User: The target is the bacterial RS21-C6 protein, or possibly one domain of it: MAHLKDKPTLTDLQQYMDAVCKERGWNTNNPLETFLLFSEEIGELAKAIRNHRGLYQEAAKANQKSVSIRQNLEEEFADVLGYILDLANQLDINLEQAFRDKEAVNEKREWS

The starting binder is a nanobody: DVQLVESGGGLVQPGGSLRLSCAASGRTSDVKIMGWFRQAPGKEREFIGAIRLLIGRPYYAVSEKGRFTISRDNSKNTLYLQMNSLRPEDTAVYYCAAKKKHFSPFTAETVDYWGQGTLVTVSS

The predicted pose of the binder on its target:
């Protein structure tokens, strides 16, 4: 059974997600379907962000409501991240290395 | 709110087949996944399989493959479980379940809506 380390690296998160998907029978190596599900989850995150913005208008009245809204916002960020990890795994992308390589290219821009 | 109503359970002889139905009504637009569980006497509820409604292709528990087929009537909010080559070990209460979120395990703890269950008895 897969376990998440206390202070996981991005690679650890990818490995954990790959193991979890296999254990649960979710993933059948279908990145187009996974991307469609990811796109729907981005919509859920957008709704969570909008709800969060509404809290600042009624903070004094919505103390318990604000805790539930905050928790849902955190969950949607976690879900979206999970889909990115899953897509990267299905497409054999190492996210840490890809990010490092892109930032190395960005840093080499010449000043003019 | 979502209501789930199962039907089609009953007594069947070993080797037989049975098709269960689950009709969903209410605020079904909030539902992302529908699936089937079963609970044999003295055991915990066991995940069988599910369909992500946006995709429409079923997936199954790693341990349960080949004899059961999940399908959906797109026009009627109805989920089906076709069970073939039934064995006495398949005797259980079968539950329809629905979940509002995609990205968590489909377990008894993550289910948002349960049906009442329908009893399937496989007996010689």
């Amino acid at each position: 059974m897969a376990h998440l380390k206390d202070k996981p690296t991005l690679t650890d998160l990818q490995q954990y997600m790959d193991a979890v998907c296999k254990e649960r029978g979710w993933n059948t190596n279908n990145p187009l379907e996974t991307f469609l599900l990811f796109s729907e989850e981005i919509g859920e995150l957008a709704k969570a962000i909008r709800n969060h913005r509404g809290l600042y208008q009624e903070a004094a009245k919505a103390n318990q409501k604000s805790v539930s809204i905050r928790q849902n916002l955190e969950e949607e960020f976690a879900d979206v991240l999970g889909y990115i990890l899953d897509l990267a795994n299905q497409l054999d992308i190492n996210l840490e290395q890809a990010f490092r390589d892109k930032e190395a290219v960005n840093e080499k821009r010449e000043w003019s | 709110d979502v209501q789930l109503v199962e039907s089609g359970g009953g007594l069947v002889q070993p080797g037989g087949s049975l098709r269960l139905s689950c009709a969903a009504s209410g605020r079904t637009s909030d539902v992302k996944i529908m699936g089937w569980f079963r609970q044999a006497p003295g055991k915990e509820r066991e995940f069988i399989g599910a369909i992500r409604l946006l995709i429409g292709r079923p997936y199954y528990a790693v341990s349960e493959k080949g004899r059961f087929t999940i399908s959906r009537d797109n026009s009627k909010n109805t989920l089906y479980l076709q069970m073939n080559s039934l064995r006495p070990e398949d005797t259980a209460v079968y539950y329809c379940a629905a979940k509002k979120k995609h990205f968590s395990p489909f377990t008894a703890e993550t289910v948002d809506y349960w049906g009442q269950g329908t009893l399937v008895t496989v007996s010689s």

Where do they meet?

Advisor: At a largely helical site rich in acidic residues. Numbering runs sequentially along each chain, without an antibody scheme. In the binder's first loop, CDR1, Lys32 forms a salt bridge with target Glu44. CDR2 covers target Leu36 and Leu37, while CDR3 sets Phe103 among target Met17, Trp26, Asp79, Gly82 and Tyr83. None of these binders has been made or assayed; structures and outcomes alike are computed.

User: What does p.Arg52Asn/p.Leu54Asp/p.Tyr59Trp/p.Phe103Val do to the binder?

Advisor: It is predicted to be strongly deleterious. Originally, Arg52 and Leu54 rest against target Leu37, and Phe103 fills the pocket by target Tyr83. The mutant cannot be placed reliably, so lost hydrophobic packing is only a likely explanation.

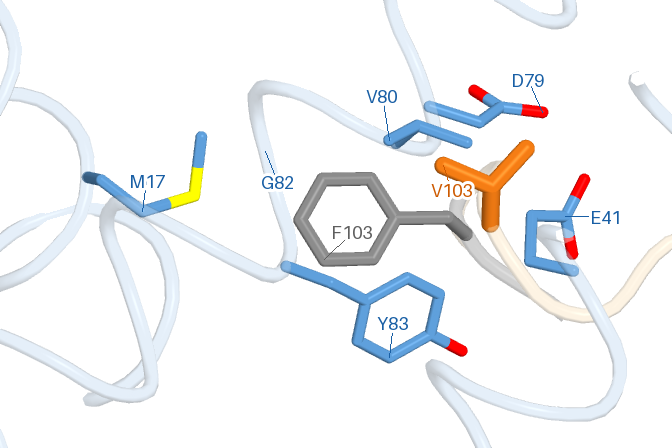
p.Phe103Val overlaid on the earlier pose near target Met17 and Tyr83, with the old side chain gray, the new orange and target residues blue. Dashes in these pictures mark polar contacts in a single prediction; a bond that most other predictions lack is treated as absent in the text.

User: And p.Arg52Lys/p.Leu54Phe/p.Tyr59His/p.Ser104Thr?

Advisor: Predicted affinity falls sharply, with no dependable pose. Leu54 normally fits against target Leu36, Leu37 and Glu40. A phenyl ring may be too bulky there, though the other swaps could also be responsible.

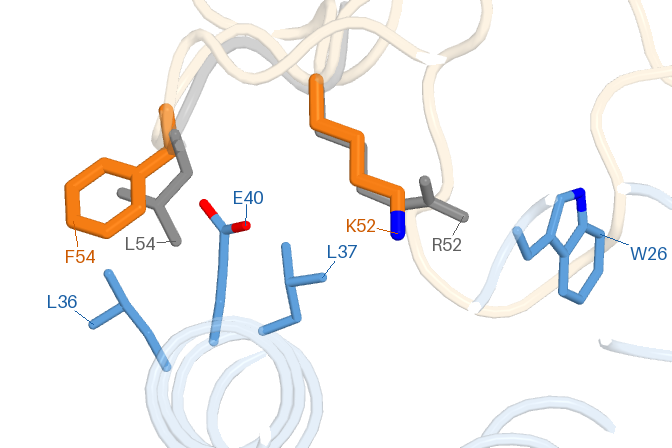
p.Leu54Phe/p.Arg52Lys overlaid on the earlier pose near target Leu36 and Leu37.

User: What about p.Phe103Met/p.Ser104Thr?

Advisor: This pair is predicted to be neutral. Flexible, hydrophobic methionine reaches the same target residues as phenylalanine, while Thr104 only grazes target Trp26. The start remains the best design so far.

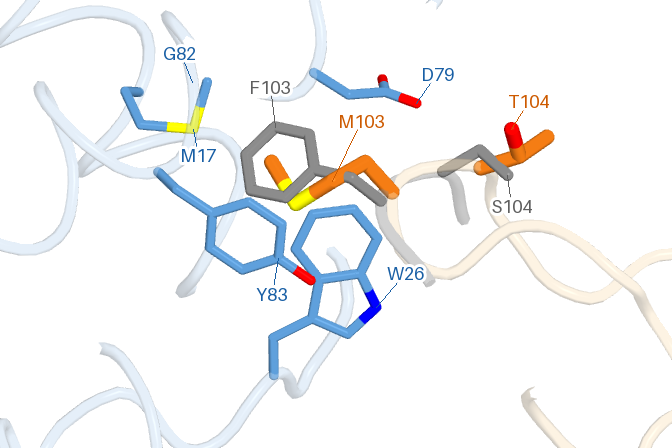
p.Phe103Met/p.Ser104Thr beside target Trp26 and Tyr83.

User: How does p.Arg57Gln/p.Lys101Tyr fare?

Advisor: It is predicted to be damaging. Arg57 and Lys101 form salt bridges with target Glu33 and Glu76, respectively. Removing both charges plausibly reduces attraction to this acidic surface, but the mutant's placement is uncertain.

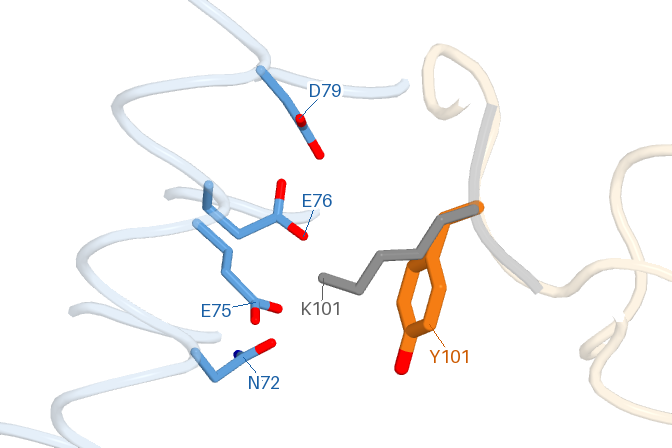
p.Lys101Tyr overlaid on the earlier pose near target Asn72 and Glu76.

User: And p.Arg52Phe/p.Phe103Met?

Advisor: Predicted affinity rises, making this the best design so far. Phe52 keeps arginine's contact with target Leu37 and adds target Trp26, both suitable partners for an aromatic ring. Met103 retains the pocket contacts and gains a backbone hydrogen bond to target Arg24. Neither swap is isolated, and both carry forward.

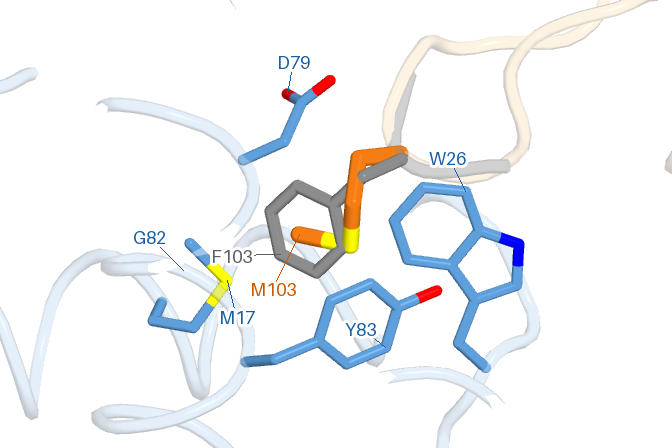
p.Phe103Met among target Met17, Trp26 and Tyr83.

User: What does p.Ser104Thr/p.Asp112Asn do on that background?

Advisor: It is predicted to be tolerated, without gain, and is not kept. Position 104 stays at the interface's edge, and 112 has no lasting contact either way. Binder His102 gains packing against target Glu40 and a hydrogen bond to Glu41, to no evident benefit.

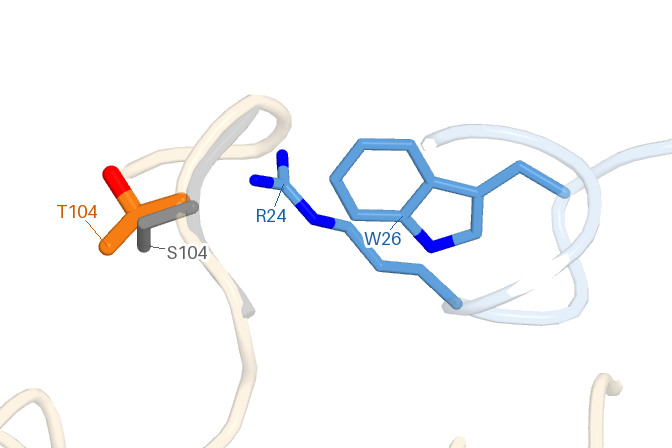
p.Ser104Thr beside target Arg24 and Trp26.

User: And p.Arg57Asn/p.Tyr59Ile/p.Ser104Val/p.Pro105Gln?

Advisor: Predicted affinity falls. Asn57 trades the salt bridge with target Glu33 for a hydrogen bond and loses target Thr28. Tyr59 now lies against target Gly25 and Trp26, whereas isoleucine reaches only Trp26. Binder Ile55 also loses target Leu36, suggesting a looser CDR2 fit.

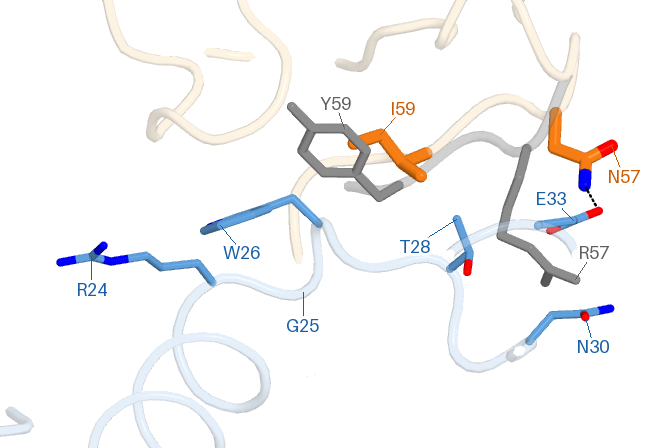
p.Arg57Asn/p.Tyr59Ile near target Trp26, Thr28 and Glu33.

User: What about p.Ile55Val/p.Arg57Ser/p.His102Thr/p.Ser104Thr?

Advisor: The combination is predicted to be beneficial and becomes the best design so far. Val55 keeps isoleucine's contacts, and Ser57 hydrogen-bonds to target Glu33 in place of the salt bridge. His102 hydrogen-bonds to target Glu40 and Tyr83; threonine bonds to Glu41 and Tyr83, with less packing. A small hydroxyl side chain may suit that polar spot, although the swaps share the credit.

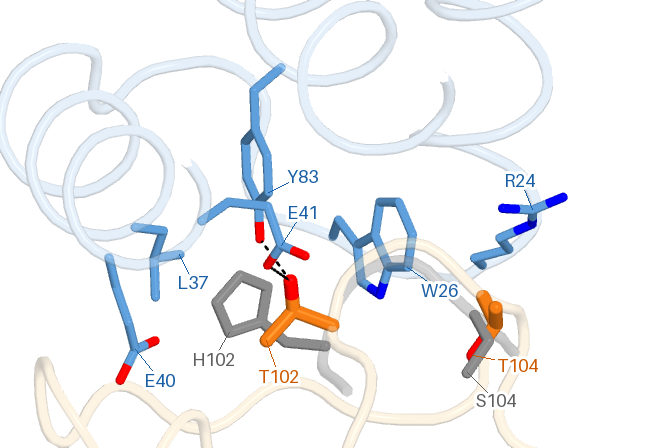
p.His102Thr/p.Ser104Thr near target Trp26, Glu41 and Tyr83.

User: And p.Ile33Gln/p.Lys99Met/p.Lys100Leu/p.Thr102Ser?

Advisor: This mutant is predicted to be advantageous, and all its swaps enter the best design so far. Ser102 preserves the hydrogen bonds to target Glu41 and Tyr83. The other positions make no stable target contact before or after, and binder Met103 loses target Met17. The contacts do not explain the gain.

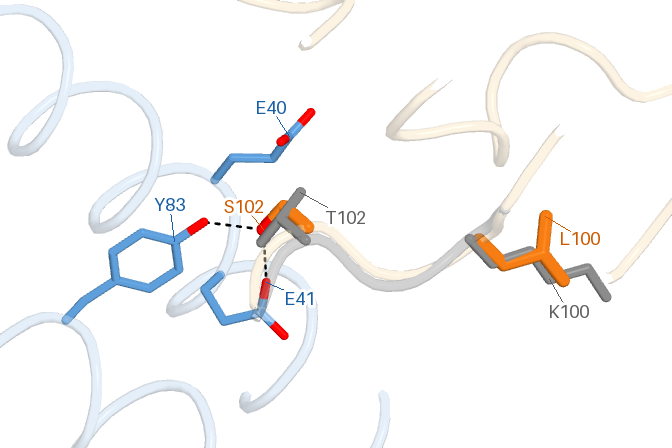
p.Thr102Ser/p.Lys100Leu with target Glu40, Glu41 and Tyr83.

User: How about p.Phe52Trp/p.Tyr59Met/p.Ser102Tyr/p.Met103Tyr?

Advisor: Predicted affinity falls steeply, and no trustworthy arrangement emerges. Larger rings at 52, 102 and 103 may crowd the surface around target Trp26 and Tyr83, where the smaller residues already fit.

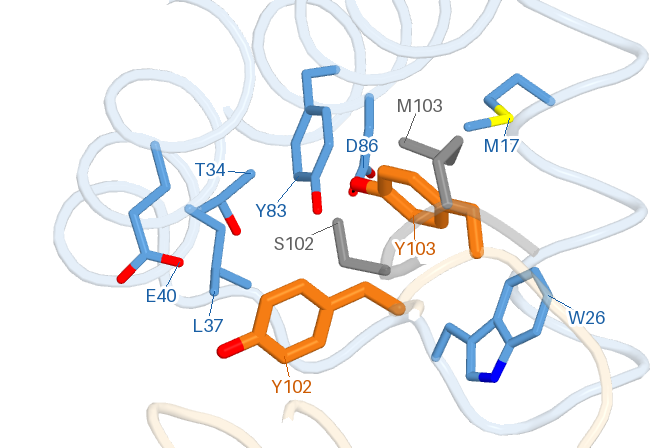
p.Met103Tyr/p.Ser102Tyr near target Trp26, Leu37 and Tyr83.

User: And p.Ser102Phe/p.Pro105Tyr?

Advisor: The pair is predicted to be highly damaging. Phe102 lies against target Leu37, Glu40 and Tyr83 but lacks serine's hydrogen bonds, while Tyr105 keeps proline's contact with target Arg24. Added packing apparently cannot replace the polar bonds.

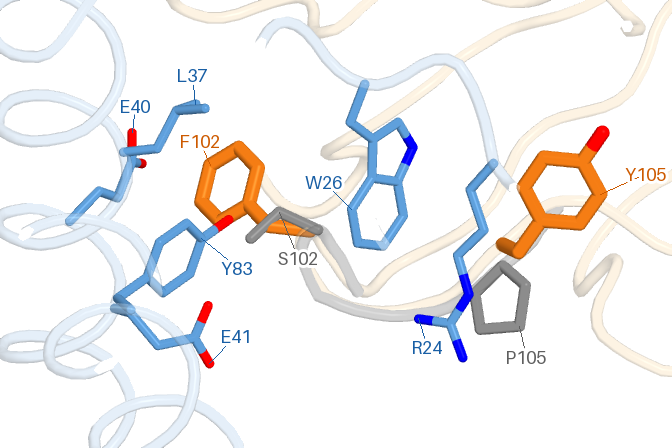
p.Ser102Phe/p.Pro105Tyr near target Arg24, Glu40 and Tyr83.

User: What happens with p.Ser57Arg/p.Tyr59Thr/p.Thr104Val/p.Pro105Arg?

Advisor: There is a large fall in predicted affinity. Arg57 restores the salt bridge with target Glu33, and Arg105 still meets target Arg24. Thr59, however, only brushes target Gly25 and leaves Trp26, so losing tyrosine's broad ring may contribute.

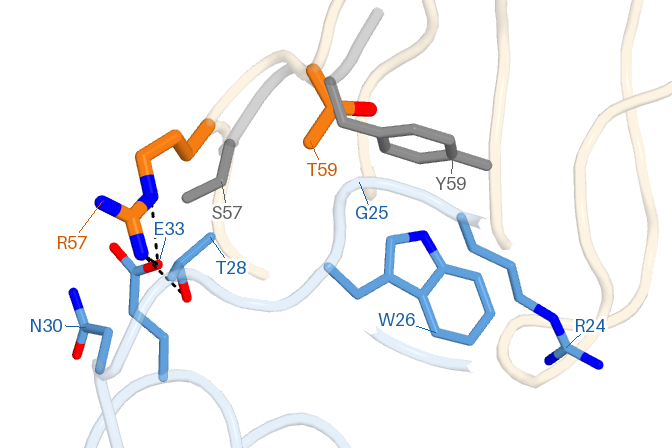
p.Ser57Arg/p.Tyr59Thr near target Gly25, Trp26 and Glu33.

User: And p.Ser57Lys/p.Tyr59Asn/p.Ser102Met/p.Met103Trp?

Advisor: It is predicted to be severely deleterious. The swaps remove the serine hydroxyls that bond to target Glu33, Glu41 and Tyr83, and tryptophan may overfill the space around 103. Without a reliable pose, this remains inference.

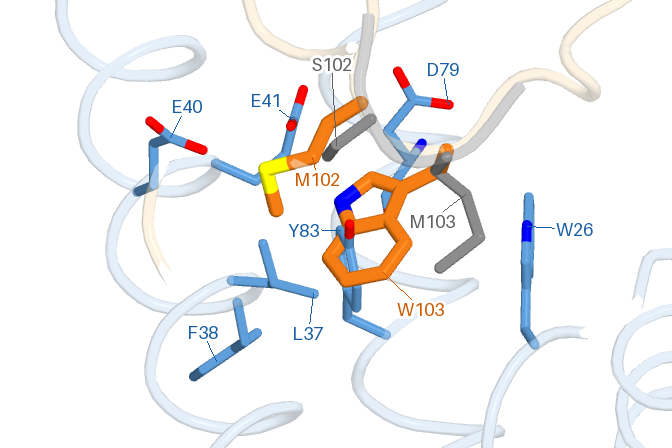
p.Met103Trp/p.Ser102Met overlaid on the earlier pose near target Glu41 and Tyr83.

User: What of p.Val55Asp/p.Lys101His/p.Thr104Ile/p.Pro105Tyr?

Advisor: Predicted affinity drops greatly, and the binder's position is unresolved. Val55 touches target Glu33 and Leu36, probably poor neighbours for aspartate. Histidine at 101, mostly uncharged, is unlikely to replace lysine's salt bridge with target Glu76.

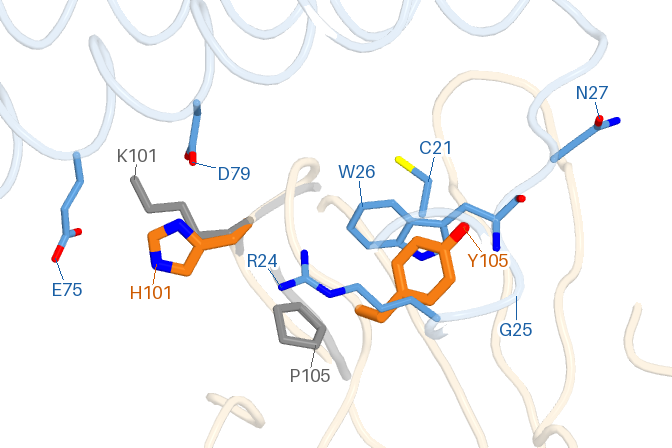
p.Lys101His/p.Pro105Tyr overlaid on the earlier pose near target Arg24 and Glu75.

User: And p.Ser102Phe/p.Met103Phe?

Advisor: This is predicted to be strongly damaging. Phe103 keeps the pocket contacts and regains target Met17, but Phe102 again forfeits the hydrogen bonds to target Glu41 and Tyr83. Since phenylalanine fits at 103 in the starting design, 102 is the likelier cause.

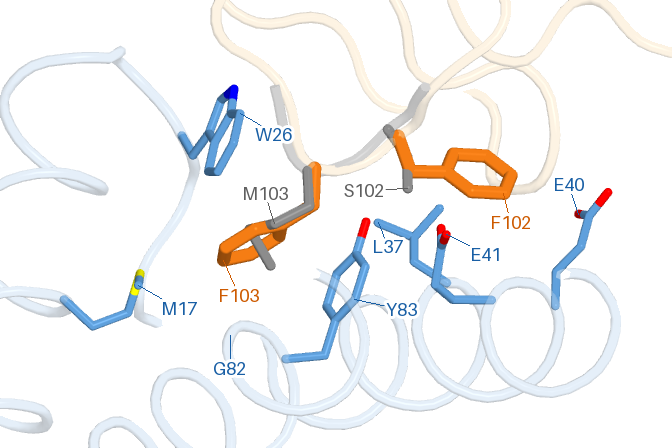
p.Met103Phe/p.Ser102Phe near target Met17, Glu41 and Tyr83.

User: How does p.Phe52Arg/p.Leu100Lys/p.Ser102Arg/p.Thr104Asp fare?

Advisor: Predicted affinity falls a long way. Arg52 still touches target Trp26 and Leu37. Arg102 forms salt bridges with target Glu40 and Glu41 but loses the bond to Tyr83, and binder Lys32 loses its packing against target Glu40 and Glu44. At 102, size may matter more than complementary charge.

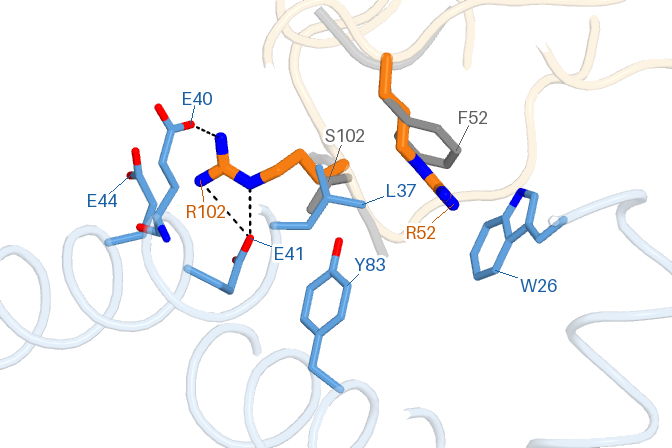
p.Ser102Arg/p.Phe52Arg near target Trp26, Glu40 and Glu41.

User: And p.Ser57Asp/p.Ser102Asp?

Advisor: Together they are predicted to be highly deleterious. The hydrogen bond from 57 shifts from target Glu33 to Asn30, while Asp102 puts negative charge beside target Glu40 and Glu41 in place of serine's bonds. Repulsion is the probable explanation.

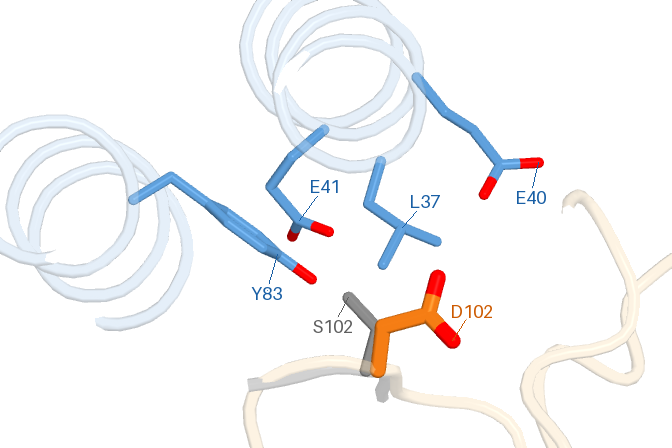
p.Ser102Asp beside target Glu40, Glu41 and Tyr83.

User: What about p.Lys32Arg/p.Val55His/p.Lys101Tyr/p.Met103Leu?

Advisor: Predicted affinity falls heavily. Tyr101 cannot reproduce lysine's salt bridge with target Glu76, and histidine may fit poorly where Val55 meets target Leu36. The modelled complex is too uncertain to assign blame.

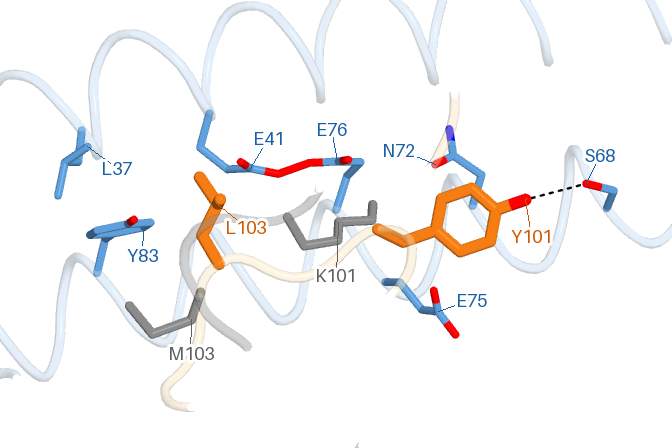
p.Met103Leu/p.Lys101Tyr near target Asn72, Glu76 and Tyr83.

User: Which design is best overall?

Advisor: The one carrying p.Ile33Gln/p.Arg52Phe/p.Ile55Val/p.Arg57Ser/p.Lys99Met/p.Lys100Leu/p.His102Ser/p.Phe103Met/p.Ser104Thr relative to the start. Its predicted affinity is far higher, and its interface is modelled with confidence.

Its sequence is: DVQLVESGGGLVQPGGSLRLSCAASGRTSDVKQMGWFRQAPGKEREFIGAIFLLVGSPYYAVSEKGRFTISRDNSKNTLYLQMNSLRPEDTAVYYCAAMLKSMTPFTAETVDYWGQGTLVTVSS

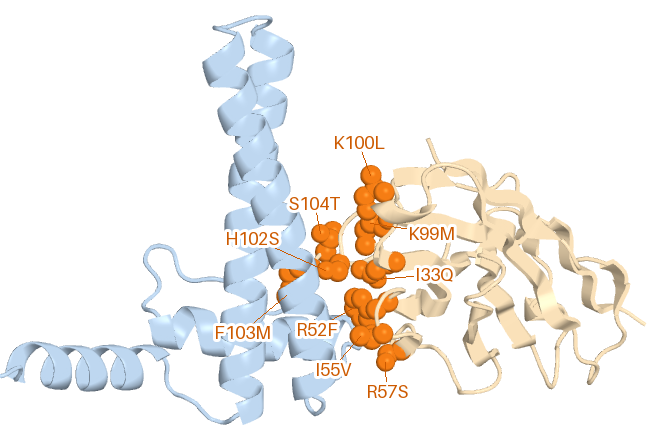
The final complex, with the target pale blue, the binder pale orange and side chains differing from the start as orange spheres.

User: What does this target want from a binder?

Advisor: The predictions favor hydrophobic packing flanked by polar contacts, though combined swaps leave individual contributions uncertain. Binder Phe52, Leu54 and Val55 together cover target Trp26, Leu36 and Leu37, while Tyr59 lays its ring against target Gly25 and Trp26. Methionine or phenylalanine at 103 fills the pocket by target Tyr83, and Pro105 rests on target Arg24.

For the acidic residues, they favor lysines at 32 and 101, paired with target Glu44 and Glu76, a hydrogen-bond donor such as serine at 57 for target Glu33, and a small hydroxyl side chain at 102 for target Glu41 and Tyr83. They disfavor designs that put bulk at 102, add aspartate at 54, 55, 57 or 102, or give up Tyr59 or Lys101.